# Reading an antibody interface on an ArsR-family regulator

The surface covered by the binder is a set of short helical stretches and the loops beside them, with exposed hydrophobic side chains among charged and polar ones. It belongs to an ArsR-family transcriptional regulator from the unclassified Parcubacteria group, and the binder is an antibody Fv. All structures and binding changes here come from a computational model that judges predicted interfaces, and none is measured.

Target: MNRTTIDVKKVRRYLSAIAQPVRLDILLMLKGGELCVCDIYSALNISQNLTSHHLSVLTELGLLTSRKVGVKMLYSRDEKVLRACQTALSTLMTKDNSAVHMTTKKKCSISC

Starting binder: VH: EVQLQESGPSLVKPSQTLSLTCSVTGDSINSKAWSWIRKFPGNKLEYMGYIDDSGSTYYHPSLKSRISITRDTSKNQYYLQLNSVTTEDTATYYCASSQGSVWGAGTTVTVSS VL: DIVLTQSPATLSVTPGDSVSLSCRASQSVKAVLHWYQQKSHESPRLLIKYGLFLESGIPSRFSGSGSGTDFTLSINSVETEDFGMYFCQQTYSRPFTFGGGTKLEIK

Folding the sequences together gives this model.
Amino acid sequence: MNRTTIDVKKVRRYLSAIAQPVRLDILLMLKGGELCVCDIYSALNISQNLTSHHLSVLTELGLLTSRKVGVKMLYSRDEKVLRACQTALSTLMTKDNSAVHMTTKKKCSISC
Amino acid sequence: EVQLQESGPSLVKPSQTLSLTCSVTGDSINSKAWSWIRKFPGNKLEYMGYIDDSGSTYYHPSLKSRISITRDTSKNQYYLQLNSVTTEDTATYYCASSQGSVWGAGTTVTVSS
Amino acid sequence: DIVLTQSPATLSVTPGDSVSLSCRASQSVKAVLHWYQQKSHESPRLLIKYGLFLESGIPSRFSGSGSGTDFTLSINSVETEDFGMYFCQQTYSRPFTFGGGTKLEIK
């Protein structure tokens, strides 16, 4: 069983979200573990509203999770979701091994 | 291509105000955050502060009482003002994009009586 | 303030050597550490951000590793253009701070 069904619409949304430079930086800085929102805001050097927007986009897609500890809001990566995205992307970019059933080249009687 | 260039005096007397301009080309000043960094004799770098895309500022705590970073979006420039300078403010001053990807050439300012 | 201690202060090498430069933080900066190069009479140049990620246009002989308190910049097969100063910077916690630098010089 070497075929995985890919939710193409979901993979597109993940890749689109991650490709944005600020959101990529958020994911990169969180590789070292969770950070409070104050530390994320400080490291990005952009407005608080833009920071909150980017965190919201990632959280709504499930790429980040948040938890409250006292008065602090902490963000971390959802490693399960990121691994699922990685697996789906790897499946998409890997050639199928079903070529055994397609060993004979179909003749094209009309050029492209 | 984004380019930054510092301009201002090379010599300032103690107790006066140091004023520097950073001219930005190839990008809009209000599209990202912009920083001032200085390098002292002896290769010590200090992050002085930044102005973000909304116009809000951050300043190093040791400078907070005498530093001001402002911008003029119509001229595509941002500015450093450092009040009440001493000889310890002698340094090379750089403007830079906030993520450090683009830097000006730097301008050396000497504070002496 | 978070102090970044770079070692060695000076590293003398022959072109073709491979080298490692150390940056130690006085407390964890998680992954929020960056590396810069500054050659004589030039402005600083960003090489690596967030400890690992090579900036656009930087040769692949440069690489970074580490997180938390211990970070390493590696240069595989030093070229003559690589001589100069190397600084680490943390932007995890205000005030943002730089290391004291490592001078890479020809032997």
């Amino acid at each position: 069983m070497n075929r995985t069904t890919i939710d193409v619409k979901k993979v597109r949304r993940y890749l689109s979200a991650i490709a944005q430079p600020v959101r990529l930086d958020i994911l990169l800085m969180l590789k070292g573990g969770e950070l409070c929102v104050c530390d994320i805001y400080s490291a990005l050097n952009i407005s608080q509203n833009l920071t909150s927007h980017h965190l919201s986009v990632l959280t709504e897609l499930g790429l980040l999770t948040s938890r409250k500890v006292g008065v602090k809001m902490l963000y971390s990566r959802d490693e399960k979701v990121l691994r699922a995205c990685q697996t789906a992307l790897s499946t998409l970019m890997t050639k199928d091994n079903s070529a055994v059933h397609m060993t004979t080249k179909k003749k094209c009687s009309i050029s492209c | 291509e984004v380019q930054l260039q510092e301009s201002g005096p090379s010599l300032v007397k103690p107790s006066q105000t140091l004023s520097l301009t950073c001219s930005v080309t190839g990008d809009s000043i209000n599209s990202k955050a912009w920083s001032w960094i200085r390098k002292f004799p002896g290769n010590k770098l200090e992050y002085m502060g930044y102005i973000d895309d909304s116009g809000s500022t951050y300043y190093h705590p040791s400078l907070k009482s005498r530093i001001s970073i402002t911008r003029d979006t119509s001229k595509n420039q941002y500015y450093l003002q450092l009040n009440s300078v001493t000889t310890e403010d002698t340094a090379t001053y750089y403007c830079a994009s906030s993520q450090g990807s683009v830097w000006g050439a730097g301008t050396t300012v000497t504070v002496s009586s | 303030d978070i102090v970044l201690t770079q070692s060695p202060a000076t590293l003398s090498v022959t072109p073709g050597d491979s080298v490692s430069l150390s940056c130690r933080a006085s407390q964890s900066v998680k992954a929020v550490l960056h590396w810069y190069q500054q050659k004589s009479h030039e402005s600083p140049r960003l090489l690596i951000k967030y400890g690992l990620f090579l900036e656009s246009g930087i040769p692949s002989r440069f690489s970074g590793s580490g997180s938390g308190t211990d970070f390493t910049l590696s240069i595989n097969s030093v070229e003559t253009e690589d001589f100069g100063m190397y600084f680490c910077q943390q932007t995890y916690s205000r005030p943002f701070t730089f290391g004291g630098g490592t001078k890479l010089e020809i032997k």

Binder residues carry H: for the heavy chain or L: for the light chain, and target residues have no prefix. Numbering is sequential along each chain and follows no antibody scheme. Each design is made from the best so far, the template, and compared with it.

## The N45 loop and the helix around M29

Carrying H:A33→V/H:Y50→W, the binder is predicted to interact with the target more weakly than the template does. The original residues, in CDR-H1 and CDR-H2, both pack against N45. The variant has no reliable pose, so its contacts cannot be read. Both side chains grow, which suggests crowding, but neither edit can be singled out.

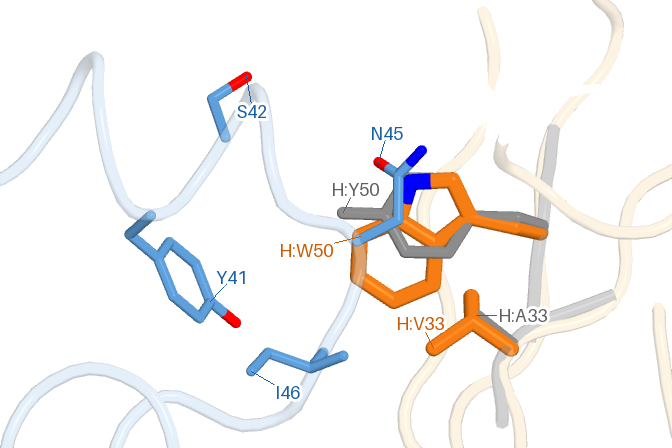
H:A33→V/H:Y50→W laid onto the template's pose near N45 and I46, with old side chains gray, new ones orange and target residues blue. Only one of the repeated predictions is pictured each time, with dashes for its possible hydrogen bonds; the text goes by what most predictions agree on, which may be fewer bonds.

My read on the prediction for L:A31→V is probably no real difference in affinity. This CDR-L1 alanine only grazes L28, M29 and G32. Valine reaches far enough to pack on M29 and G32, and L:F96 picks up N45, but L:K30 loses G32. The gains and the loss may cancel, and the starting binder remains the template.

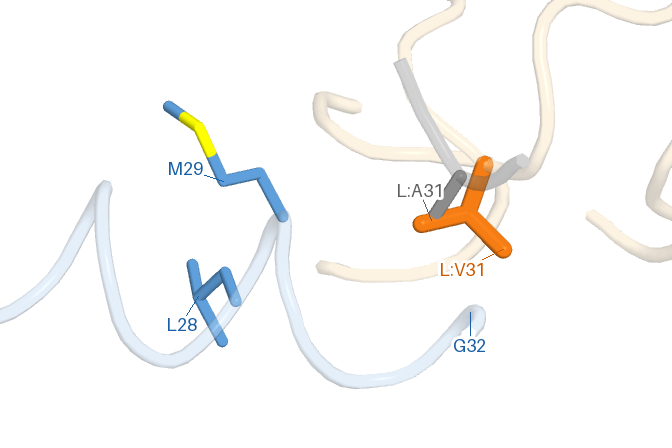
L:A31→V beside L28, M29 and G32.

The H:Y50→T/H:D52→N variant may well bind more tightly than the template, according to the model. Threonine keeps the packing on N45 and adds a hydrogen bond to it, while asparagine packs on I46 as aspartate did. H:Y47 and L:R94 also gain hydrogen bonds to N45, and L:F96 packs against it. Removing the large ring plausibly lets N45 settle among polar partners, though the edits are not tested separately. Both enter the template.

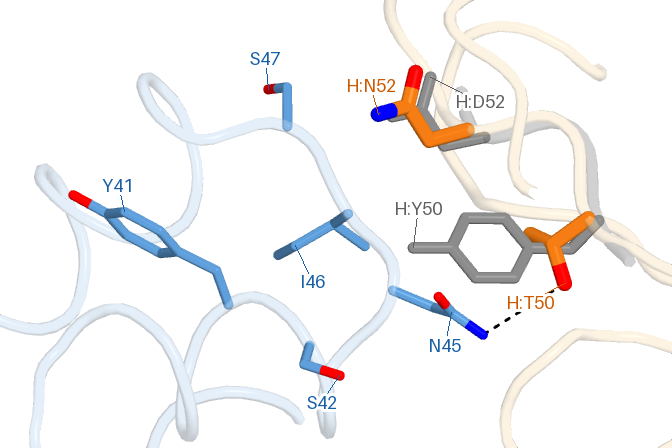
H:Y50→T/H:D52→N with Y41, S42, N45, I46 and S47.

The model says L:L52→D strengthens the interface. Leucine at this CDR-L2 position hardly reaches K31, whereas aspartate forms a salt bridge with it. L:F53 gives up its packing on K31, and H:Q99 gains a hydrogen bond to the A43 backbone. The likely benefit is that an exposed lysine now has an oppositely charged partner. The edit is carried forward.

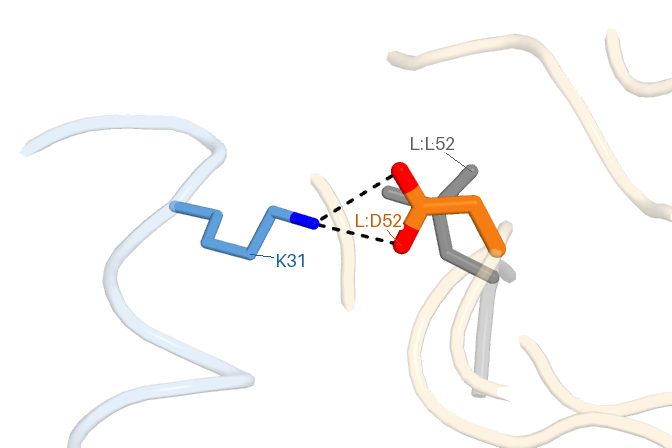
L:L52→D next to K31.

## The light-chain face and CDR-H3

Grafting L:F96→Y onto the template leaves its predicted grip about the same. Phenylalanine in CDR-L3 packs on N45. Tyrosine keeps that contact, packs on S42, and hydrogen-bonds to N45 and the S42 backbone. The contacts do not explain why this brings no gain, and the template keeps phenylalanine.

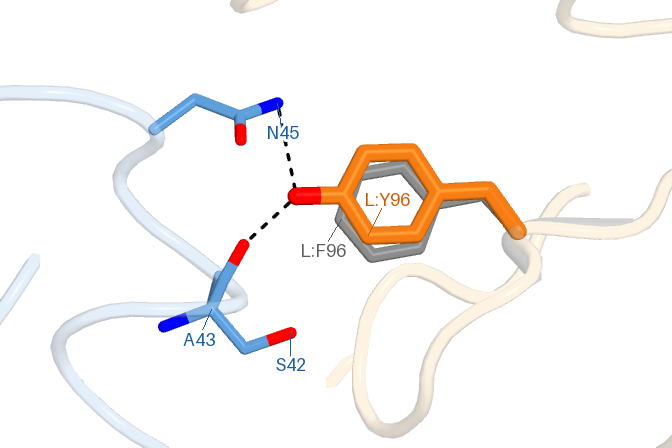
L:F96→Y with S42, A43 and N45.

With L:Y50→R/L:Y92→I, the computed interaction is far weaker than the template's. L:Y50, in CDR-L2, lies across D25, L28 and M29, and arginine still packs on the latter two while forming a salt bridge with D25. In CDR-L3, isoleucine packs on L35 as tyrosine did.

On paper these contacts look sound. A flexible, charged arginine may be a poor substitute for a flat ring, especially when framework residue L:K49 already pairs with D25, but this design cannot divide the loss between its edits.

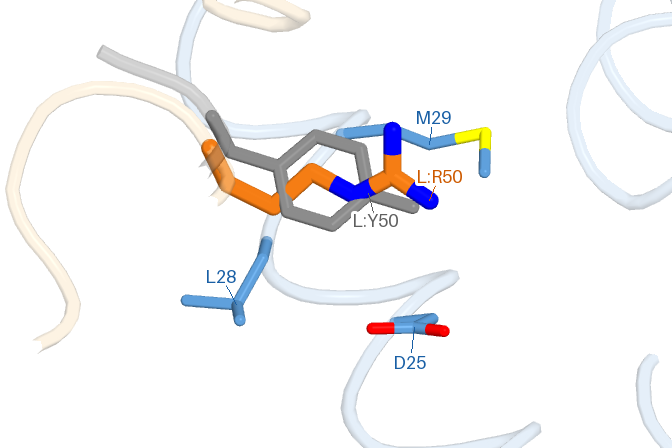
L:Y50→R, one of this design's two edits, against D25, L28 and M29.

For L:F96→T, I read the prediction as probably no real change in affinity. The short threonine loses the ring's packing on N45 and finds no lasting target contact. The hydrogen bonds from H:Y47 to N45 and from L:R94 to S42 also disappear. Phenylalanine seems to contribute little here, although it stays in the template.

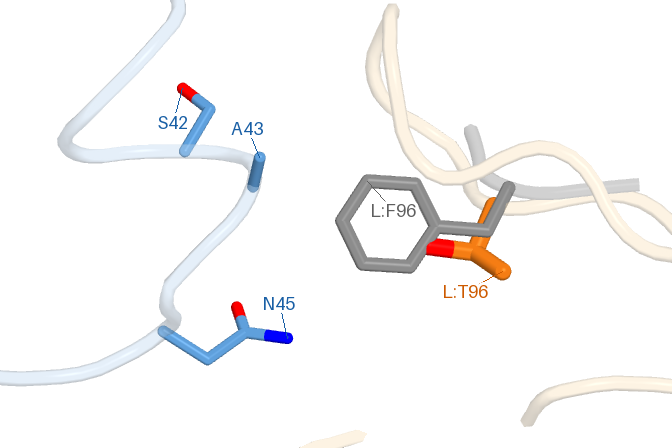
L:F96→T near S42, A43 and N45.

Taken alone, H:Q99→M is expected to give about as tight a binder as the template. Glutamine in CDR-H3 hydrogen-bonds to the backbone of A43 and L44, while methionine packs on L44 instead. Hydrophobic contact appears to be a fair exchange for the polar bonds, and the edit is not kept.

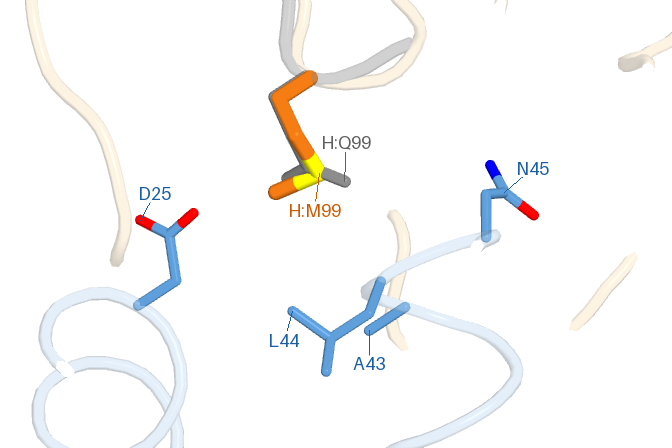
H:Q99→M with D25, A43, L44 and N45.

In the model, L:Y92→A leaves the strength of the interface essentially intact. The packing on L35 goes, and alanine only brushes D39. L:R94 loses its bond to S42, while H:S98 gains packing on N45 and L:A31 on K31. The ring looks dispensable, so L:Y50→R becomes the likelier suspect in the earlier pair. The template is unchanged.

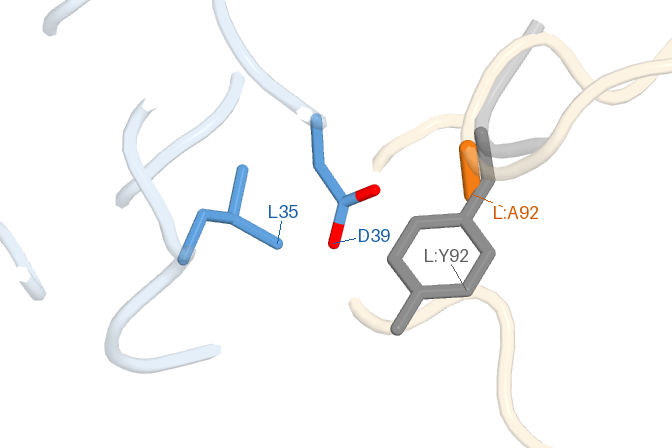
L:Y92→A beside L35 and D39.

Putting L:Y92→E on the template loosens its predicted grip. Glutamate gives up the L35 packing and places a negative charge close to D39. As with alanine, L:R94 loses its bond to S42 and L:A31 gains K31. Since alanine is tolerated despite the same losses, charge repulsion is the best explanation.

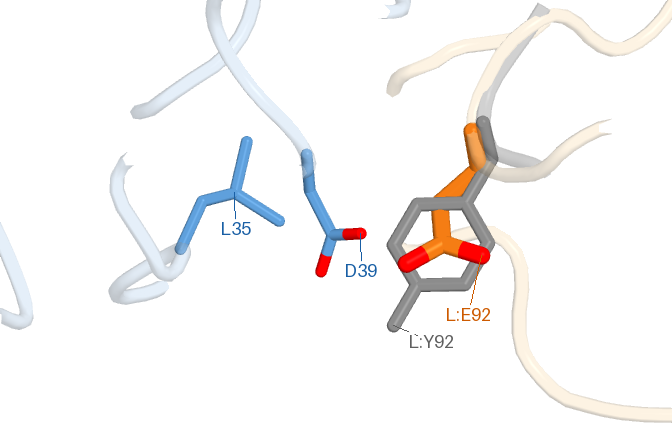
L:Y92→E beside L35 and D39.

## The stretch from S42 to S47

Carrying H:D53→V, the binder forms a much weaker modelled interaction than the template. This CDR-H2 aspartate packs on I46 and S47 and hydrogen-bonds to both the backbone and the side chain of S47. Valine's side chain cannot make such bonds and holds no steady contact.

The losses spread to H:N52 on I46, L:F96 on N45 and L:R94 on S42, with new packing by H:S98 and L:A31 evidently too little to compensate. The aspartate probably anchors the whole loop.

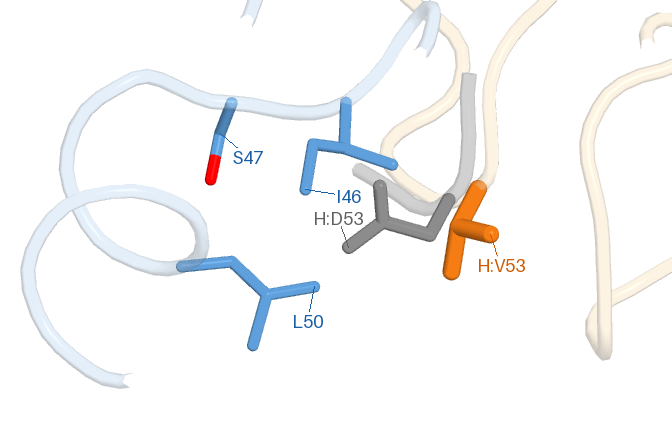
H:D53→V with I46, S47 and L50.

Here is my read on L:F96→H: probably a gain in predicted affinity. Histidine trades the packing on N45 for a hydrogen bond to the S42 backbone. H:S98 gains packing on N45, while H:Q99 loses its bond to A43 and L:R94 its bond to S42.

Tyrosine also reaches the S42 backbone without improving anything, so that bond cannot be the whole story. A compact polar ring may simply fit this spot better. Histidine joins the template.

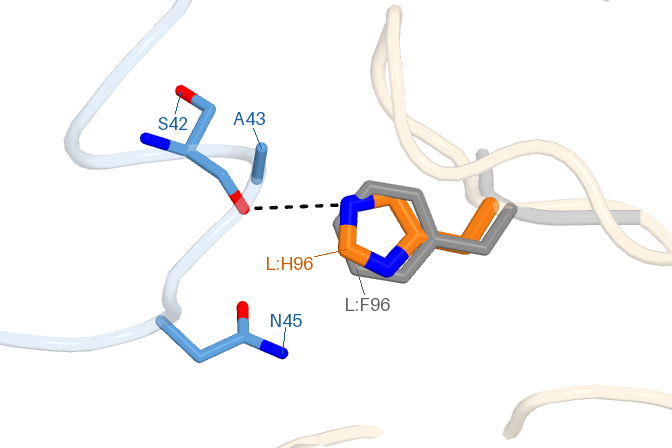
L:F96→H with S42, A43 and N45.

On its own, the H:S54→E variant may well match the template in predicted binding. Serine in CDR-H2 scarcely meets S47, whereas glutamate packs on it and hydrogen-bonds to it. H:D53 shifts its packing from I46 to L50, and L:H96 picks up A43. With H:D53 already engaging S47, another partner may add little, and serine stays.

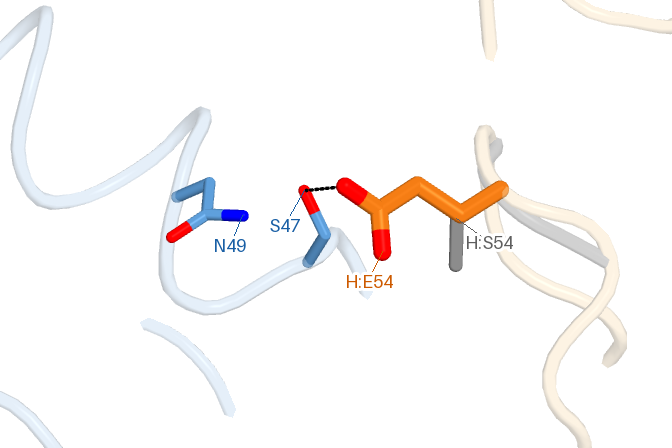
H:S54→E near S47 and N49.

## The D25–L35 stretch and the edge of the site

The model says L:Y50→V greatly weakens the interface. Valine still packs on L28 and M29 but no longer reaches D25. This edit isolates the position, and it suggests that a small hydrophobic group cannot replace the broad ring spanning this helix. That reading also fits the earlier arginine design.

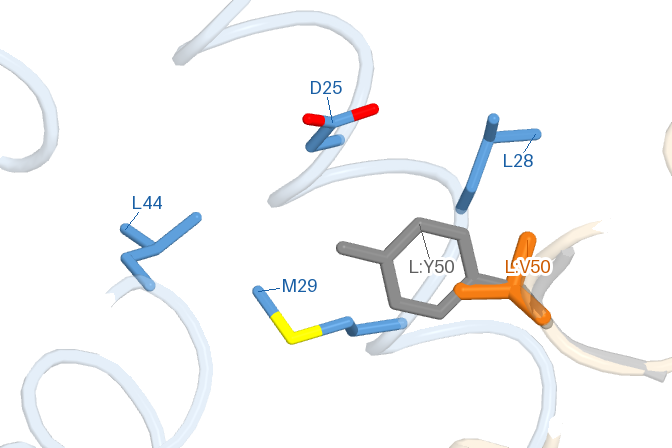
L:Y50→V with D25, L28, M29 and L44.

Grafting H:S54→F/L:K30→T onto the template sharply loosens its computed grip. Phenylalanine, like serine, makes only glancing contact with S47. In CDR-L1, lysine packs on G32 and L35 and hydrogen-bonds to the E34 backbone, while threonine retains only G32. Elsewhere, L:F53 gains L24 and H:S98 loses N45. The lysine's lost reach is the more visible cause, but a cost from the exposed phenylalanine cannot be excluded.

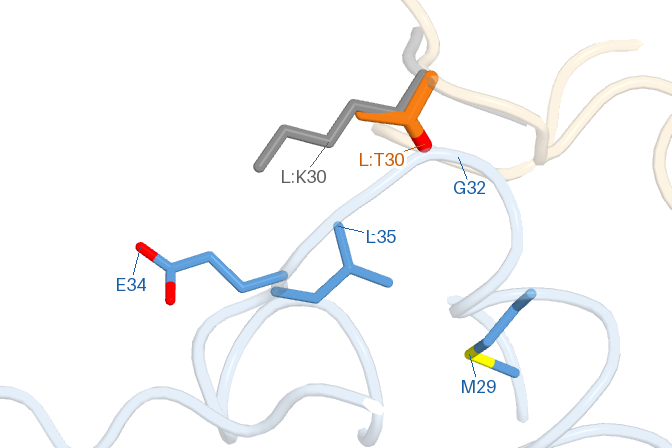
L:K30→T, one of this design's two edits, with M29, G32, E34 and L35.

## The whole interface

The best design carries H:Y50→T/H:D52→N/L:L52→D/L:F96→H. It is predicted to bind far better than the starting binder, with a confidently modelled interface.

Final binder: VH: EVQLQESGPSLVKPSQTLSLTCSVTGDSINSKAWSWIRKFPGNKLEYMGTINDSGSTYYHPSLKSRISITRDTSKNQYYLQLNSVTTEDTATYYCASSQGSVWGAGTTVTVSS VL: DIVLTQSPATLSVTPGDSVSLSCRASQSVKAVLHWYQQKSHESPRLLIKYGDFLESGIPSRFSGSGSGTDFTLSINSVETEDFGMYFCQQTYSRPHTFGGGTKLEIK

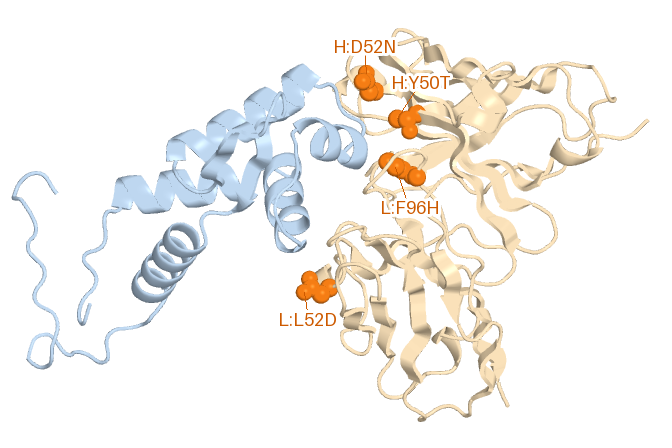
The final complex, with the target pale blue, the binder pale orange and the side chains that differ from the start as orange spheres.

The predictions favor keeping two anchors: tyrosine at L:50 across D25, L28 and M29, and aspartate at H:53 hydrogen-bonded to S47. Valine at either is very costly. They also favor an acid at L:52 facing K31, histidine at L:96 by the S42 backbone, and the small polar pairing of H:T50 and H:N52 along N45 and I46. The long L:K30, which reaches E34 and L35, is worth keeping on less direct evidence, and the L:K49 salt bridge to D25 is present in both the starting and final models but untested.

There is some freedom at L:31, L:92, H:54 and H:99, where at least one substitution leaves predicted binding unchanged. The predictions argue against a negative charge at L:92 beside D39, and against enlarging H:33 and H:50 together around N45. On this surface they favor side chains whose size and charge suit their partners, and extra contacts alone often bring no gain.